The target is an iron chaperone from Acholeplasmataceae. Its binding site spans several strands, the neighbouring loops and the end of a helix, and mixes aromatic side chains with polar ones.

Target sequence: MKMNEAVQDYILKQPEPQQSILLEIERRIGLLFPNATEVLSYGVPAFKGERVFFFYGGFKAHVSVFPPLPLDHPLSESLKRYRNDKGNLLFKIKQPIPYDLIEGVAKALFELYHK

The starting design is a 66-residue minibinder: ESEEGTVEEESDNQPLRRVQIQRDILIGLLDEDGLTPRQRRYYERKLRETLARMPRAAERERRAKQ

Predicted structure:
């Protein structure tokens, strides 16, 4: 699937290393969900099945994925170090990015918001 | 990033799950550092609109389970 133009424009405007991180997220999640479409929603890139389910964006010192999984989800222990005090998932650009864990988040979000 | 780029449908008849993810996304975005005042006002407006849809969406799901 070819990357959506608005998503591409968003990612290419990001500074490094956010740009490279977002491209790798897009590549991995696109392989997991080859039938999902990509859209820019609320100003950030998103994957859409029947509805959008996985959002990702670049910020000054981190990359975030949205929405955060509920705290009682089985992945929450693995995600604990990445949550802020509101539960958002932040991946600092100065630390290794756990792409396999992010893939797990995308799968979990798809299941949570699709039947 | 002040422009709305959403392609989401804004029907009053959205399934509860769609309204829930919209709510959760907007809460998450509002928690991020570095929002401009214009971005914050935009996300706050969208969250208000989304929350206004939740009672109707929840009622629809309850009736579908009956």
């Amino acid at each position: 699937m070819k990357m959506n133009e608005a998503v591409q424009d968003y990612i290419l405007k990001q500074p490094e290393p956010q740009q490279s991180i977002l491209l790798e997220i897009e590549r991995r999640i696109g392989l997991l969900f080859p039938n999902a479409t990509e859209v820019l929603s609320y100003g950030v890139p998103a994957f859409k099945g029947e509805r959008v389910f996985f959002f990702y964006g670049g910020f000054k010192a981190h990359v975030s994925v949205f929405p955060p999984l509920p705290l009682d989800h089985p992945l929450s222990e693995s995600l604990k170090r990445y949550r802020n005090d509101k539960g958002n998932l932040l991946f600092k650009i100065k630390q290794p990015i756990p792409y396999d864990l992010i893939e797990g988040v995308a799968k979990a979000l798809f299941e949570l918001y699709h039947k | 990033e002040s422009e709305e780029g959403t392609v989401e449908e804004e029907s009053d008849n959205q399934p509860l799950r769609r309204v829930q993810i919209q709510r959760d996304i907007l809460i998450g975005l509002l928690d991020e550092d570095g929002l401009t005042p214009r971005q914050r006002r935009y996300y706050e407006r969208k969250l208000r609109e989304t929350l206004a849809r939740m009672p109707r969406a929840a009622e629809r799901e309850r009736r579908a389970k009956q």

The binder's first helix supplies most of the starting interface, helped by the following loop and the second helix. All structures and effects described here are predictions from a model, and none has been tested experimentally.

The first candidate carries I21M, and the model predicts greatly improved binding. In the binder's first helix, Ile21 rests against the target's Phe53, Pro67 and Tyr113. Methionine keeps these partners and also reaches Val52 and Phe55, suggesting that a longer, flexible side chain fills this hydrophobic patch better. The gain comes even though binder Asp24 loses its contacts with target Pro67 and Tyr113, and binder Gly28 its backbone hydrogen bond to target Asn88. I21M is carried forward.

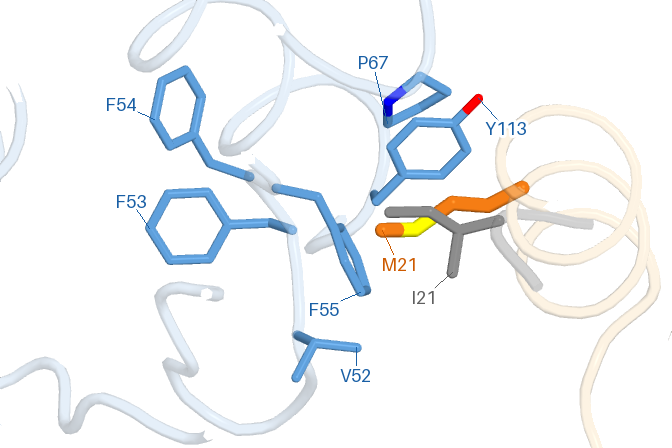
I21M, with the old side chain in gray, the new one in orange, and target Val52, Phe53, Phe54, Phe55, Pro67 and Tyr113 in blue. In every panel, a dashed line is a polar contact in that particular model; a bond that most other predictions lack is treated as absent in the text.

Compared with the best design so far, the candidate carrying I25V shows a gain in predicted affinity. One turn further along the helix, valine touches the same target residues as isoleucine: Tyr42, Phe55, Phe66 and Pro67. Binder Met21 meanwhile loses touch with target Phe53. The smaller side chain may sit more comfortably among the rings, though the contacts alone do not explain the gain. I25V is kept.

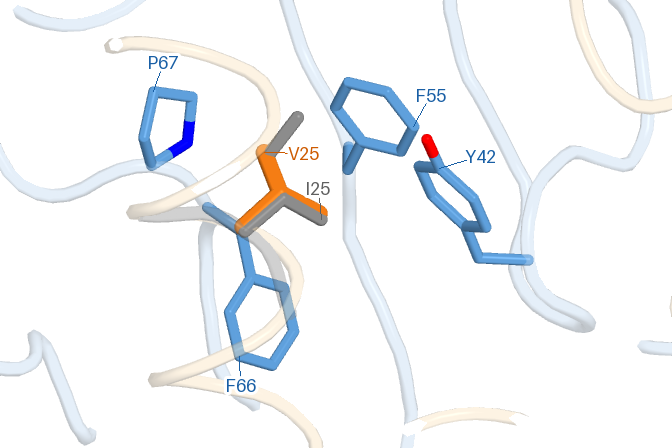
I25V among target Tyr42, Phe55, Phe66 and Pro67.

Given E8D, the model expects essentially unaltered binding. Glu8, in a binder loop, only grazes target Lys48 and Val52, and the shorter aspartate has no lasting contact. Binder Met21 also slips away from target Phe55, at no evident cost. Glu8 stays.

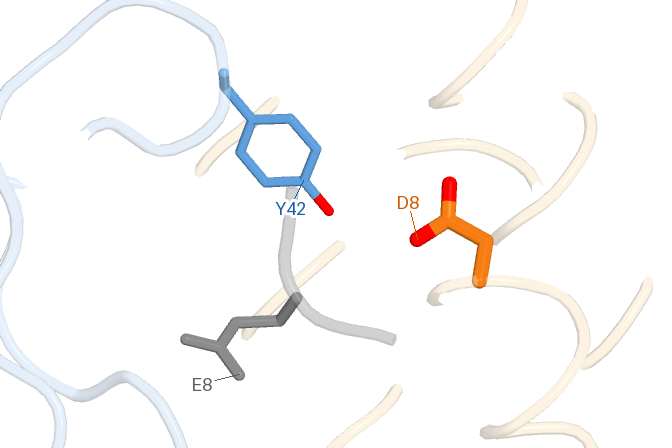
E8D near target Tyr42, with the old binder laid onto the new pose.

The candidate bearing Y43S is predicted to perform like the best design so far. Tyr43, in the binder's second helix, lies against target Tyr42 and hydrogen-bonds to its backbone. Serine gives up both interactions, which suggests that a convincing-looking contact can contribute little. The substitution is not adopted.

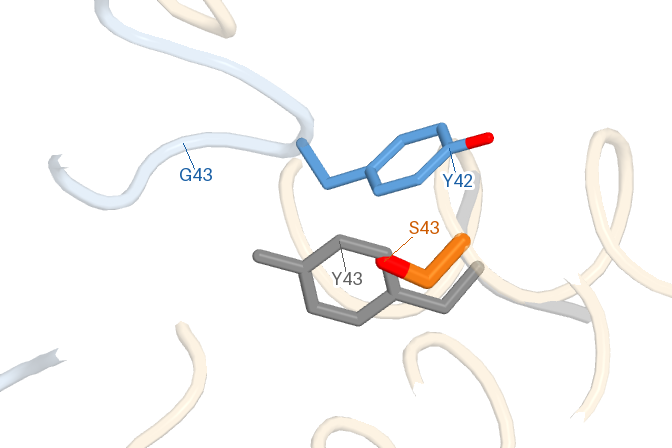
Y43S beside target Tyr42 and Gly43.

Consider R17Q. Predicted affinity is neither appreciably raised nor lowered. At this first-helix position, glutamine does what arginine does, hydrogen-bonding to the backbone of target Leu112 and leaning on Tyr113, so the positive charge appears dispensable. Binder Arg18 loses its hydrogen bond to the backbone of target Val52. Arg17 is retained.

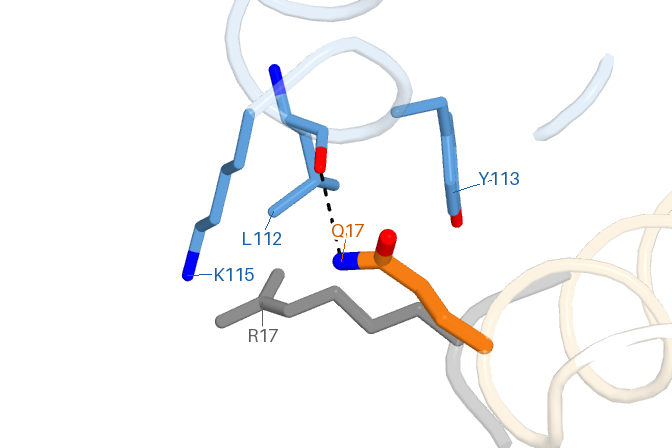
R17Q with target Leu112, Tyr113 and Lys115.

The D33E variant is modelled to bind about as tightly as the best design so far. Asp33, in the loop between the binder's helices, brushes target Phe59, Lys60 and His62, while glutamate brushes only Phe59. The extra length finds no firm partner, and the candidate is set aside.

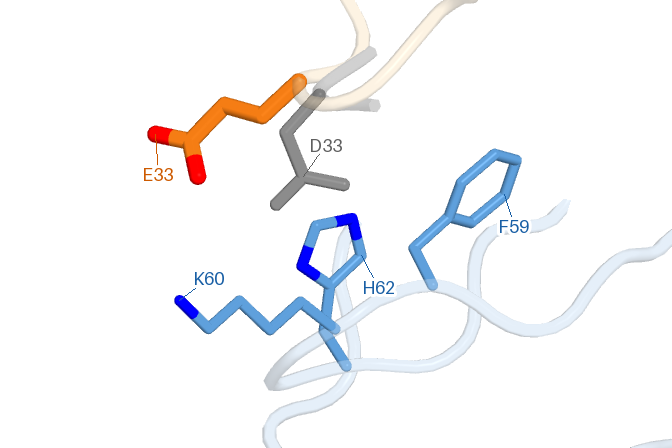
D33E near target Phe59, Lys60 and His62.

For E59R, the model returns much the same binding. Neither side chain at this second-helix position holds a contact with the target, which probably explains why reversing the charge matters so little. Elsewhere, binder Arg18 loses both its proximity to the like-charged target Arg51 and its hydrogen bond to Val52. Glu59 stays.

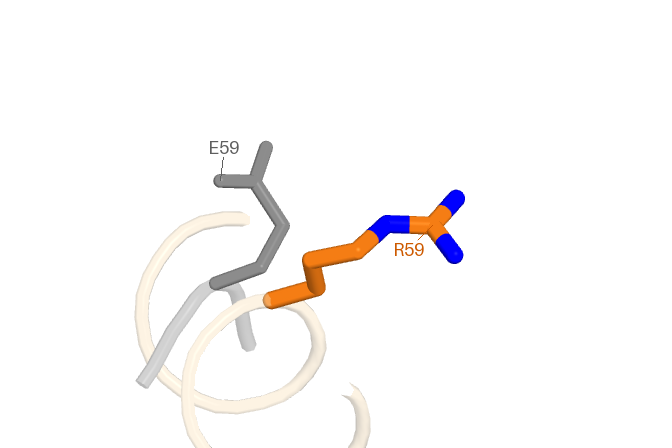
E59R, with no target residue close enough to be drawn.

Against the best design so far, the candidate carrying R18Q shows no clear change in computed affinity. Arg18, in the first helix, lies against target Arg51 and hydrogen-bonds to the backbones of target Val52 and Tyr113. Glutamine keeps only the Arg51 contact, and binder Glu32 stops packing against target His62. Relief of charge repulsion may offset these losses. The substitution is left out.

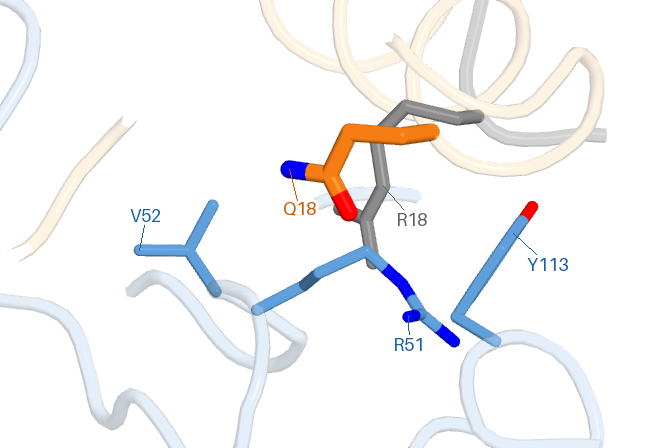
R18Q with target Arg51, Val52 and Tyr113.

With T6V, binding is expected to stay about level. Thr6, in a binder loop, just skims target Ser41. With valine there, the binder's backbone hydrogen-bonds to Ser41 and to the backbone of target Leu40, and binder Val7 settles against target Tyr42. Binder Arg18, however, loses its bond to target Val52. New contacts need not add up to a net gain, and Thr6 remains.

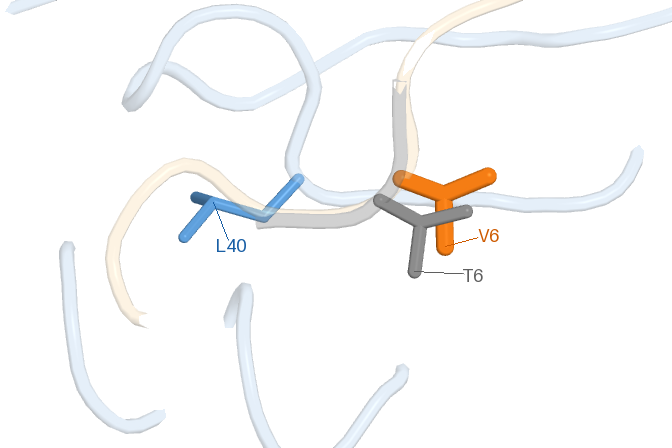
T6V beside target Leu40.

The candidate bearing E8R roughly matches the best design so far in the model. The binder loop's faint contacts with target Lys48 and Val52 disappear, and arginine finds no stable replacement. Charge seems to count for little here, and the substitution is not kept.

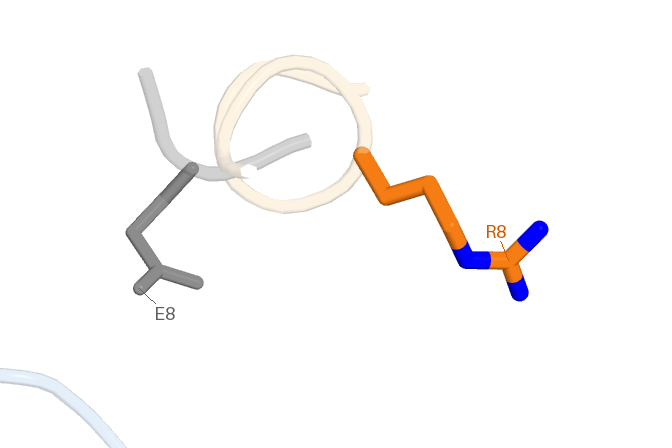
E8R, with the old binder laid onto the new pose and no target residue near enough to be drawn.

Now take E32R. Relative to the best design so far, predicted affinity is lowered. Glu32, in the loop after the first helix, hydrogen-bonds to target His62 and Ser64 and nestles against Phe59, His62 and Phe66. Arginine retains only the Phe59 contact. The likely reason is that this polar spot suits a carboxylate, which accepts hydrogen bonds, better than a bulky, positive donor. Glu32 is retained.

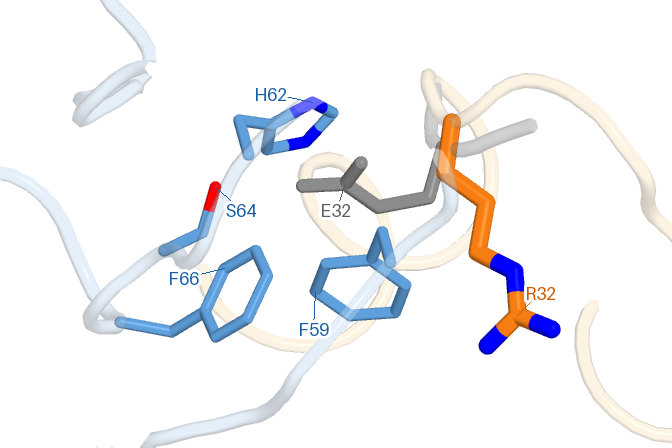
E32R among target Phe59, His62, Ser64 and Phe66.

The E4F variant is predicted to bind more tightly than the best design so far. Glu4, in the loop near the binder's N-terminus, makes only glancing contact with target Leu40 and Ser41. Phe4 lies against target Gly43 and forms backbone-to-backbone hydrogen bonds with target Tyr42 and Gly43. Glycine leaves the main chain exposed, so a flat ring may cover it well and help the two backbones pair. E4F joins I21M and I25V.

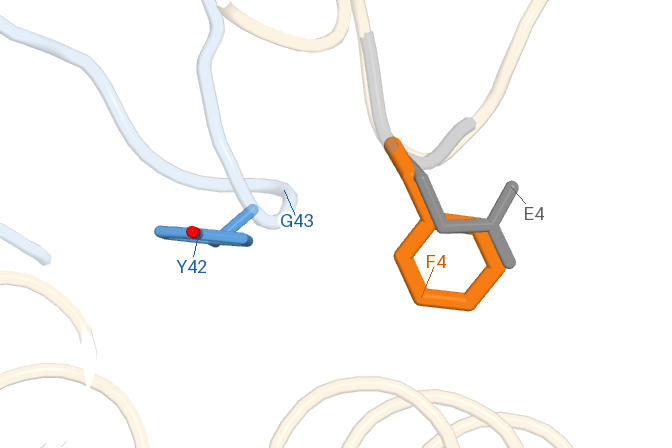
E4F beside target Tyr42 and Gly43.

The prediction for Y43V is essentially unchanged binding. Valine in the second helix loses tyrosine's hydrogen bond to target Tyr42 and scarcely reaches that residue. Binder Gln39 now bonds to the same target backbone, and binder Leu29 meets target Val44, while binder Met21 leaves target Phe55. As with serine, the ring appears dispensable, but removing it brings no advantage and Tyr43 stays.

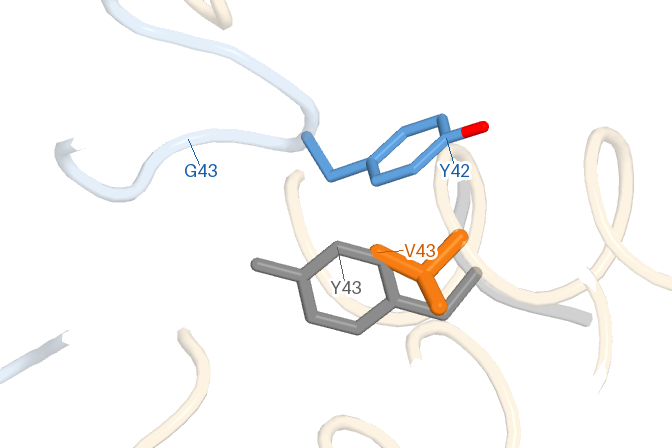
Y43V beside target Tyr42 and Gly43.

Next to the best design so far, the candidate carrying D33I shows no real change in modelled affinity. In this background, neither aspartate nor isoleucine at this loop position stays in touch with the target, so the added hydrophobic surface seems to go unused. Binder Thr6 gains a backbone hydrogen bond to target Ser41 without evident benefit. D33I is dropped.

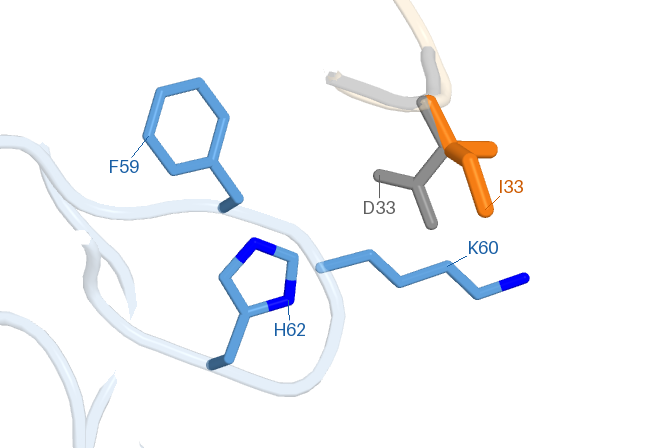
D33I near target Phe59, Lys60 and His62.

Given E10M, the model expects binding to remain about the same. Glu10, in a binder loop, lightly touches target Tyr42, and methionine makes no persistent contact. There is apparently little to lose here, and Glu10 remains.

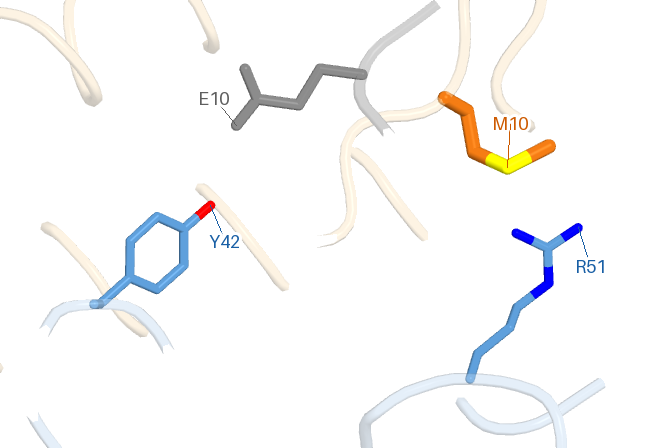
E10M near target Tyr42 and Arg51.

The candidate bearing E8G is computed to perform like the best design so far. In that design, Glu8 hydrogen-bonds from its loop to the backbone of target Val52, and glycine loses this contact. Together with the aspartate and arginine variants, this suggests that the side chain at position 8 contributes little. E8G is not adopted.

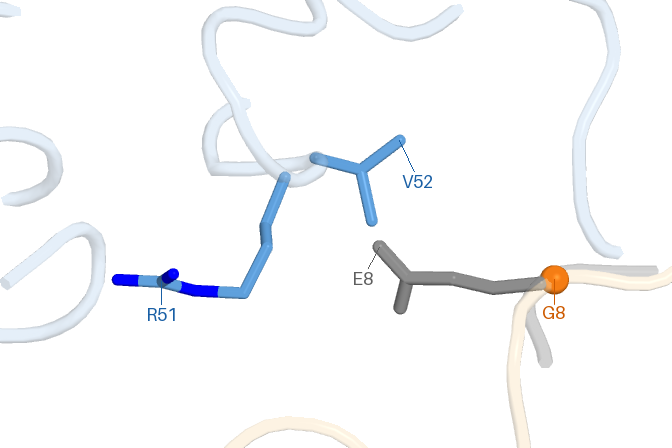
E8G near target Arg51 and Val52.

The best design overall is E4F/I21M/I25V. It is predicted to bind far better than the starting design, and its interface is modelled with confidence.

Its sequence: ESEFGTVEEESDNQPLRRVQMQRDVLIGLLDEDGLTPRQRRYYERKLRETLARMPRAAERERRAKQ

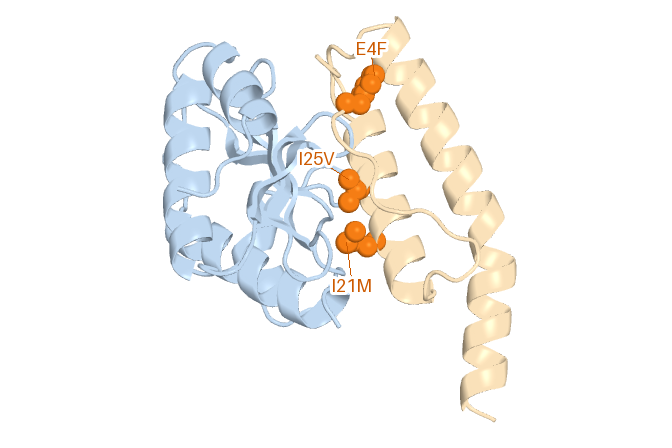
The whole final complex, with the target in pale blue, the binder in pale orange and the E4F/I21M/I25V side chains as orange spheres.

For this target, the predictions favor a helix that brings well-sized hydrophobic side chains to the aromatic surface. At binder position 21, that means a long, flexible methionine reaching target Val52, Phe55, Pro67 and Tyr113. At position 25, it means a compact valine among target Tyr42, Phe55, Phe66 and Pro67. Isoleucine does less well at both. Beyond this core, they favor phenylalanine at binder position 4, where the backbone pairs with target Tyr42 and Gly43, and glutamate at binder position 32, hydrogen-bonded to target His62 and Ser64.

Binder Leu26 and Leu29 also lie against target Tyr42, and binder Asp31 forms a salt bridge with target Lys86 and hydrogen bonds with Asn84 and Asn88, though no candidate tests their importance. The substitutions tried at binder positions 6, 8, 10, 17, 18, 33, 43 and 59 make little predicted difference, even where they make or break hydrogen bonds. The change the predictions most clearly warn against is trading the carboxylate at position 32 for arginine.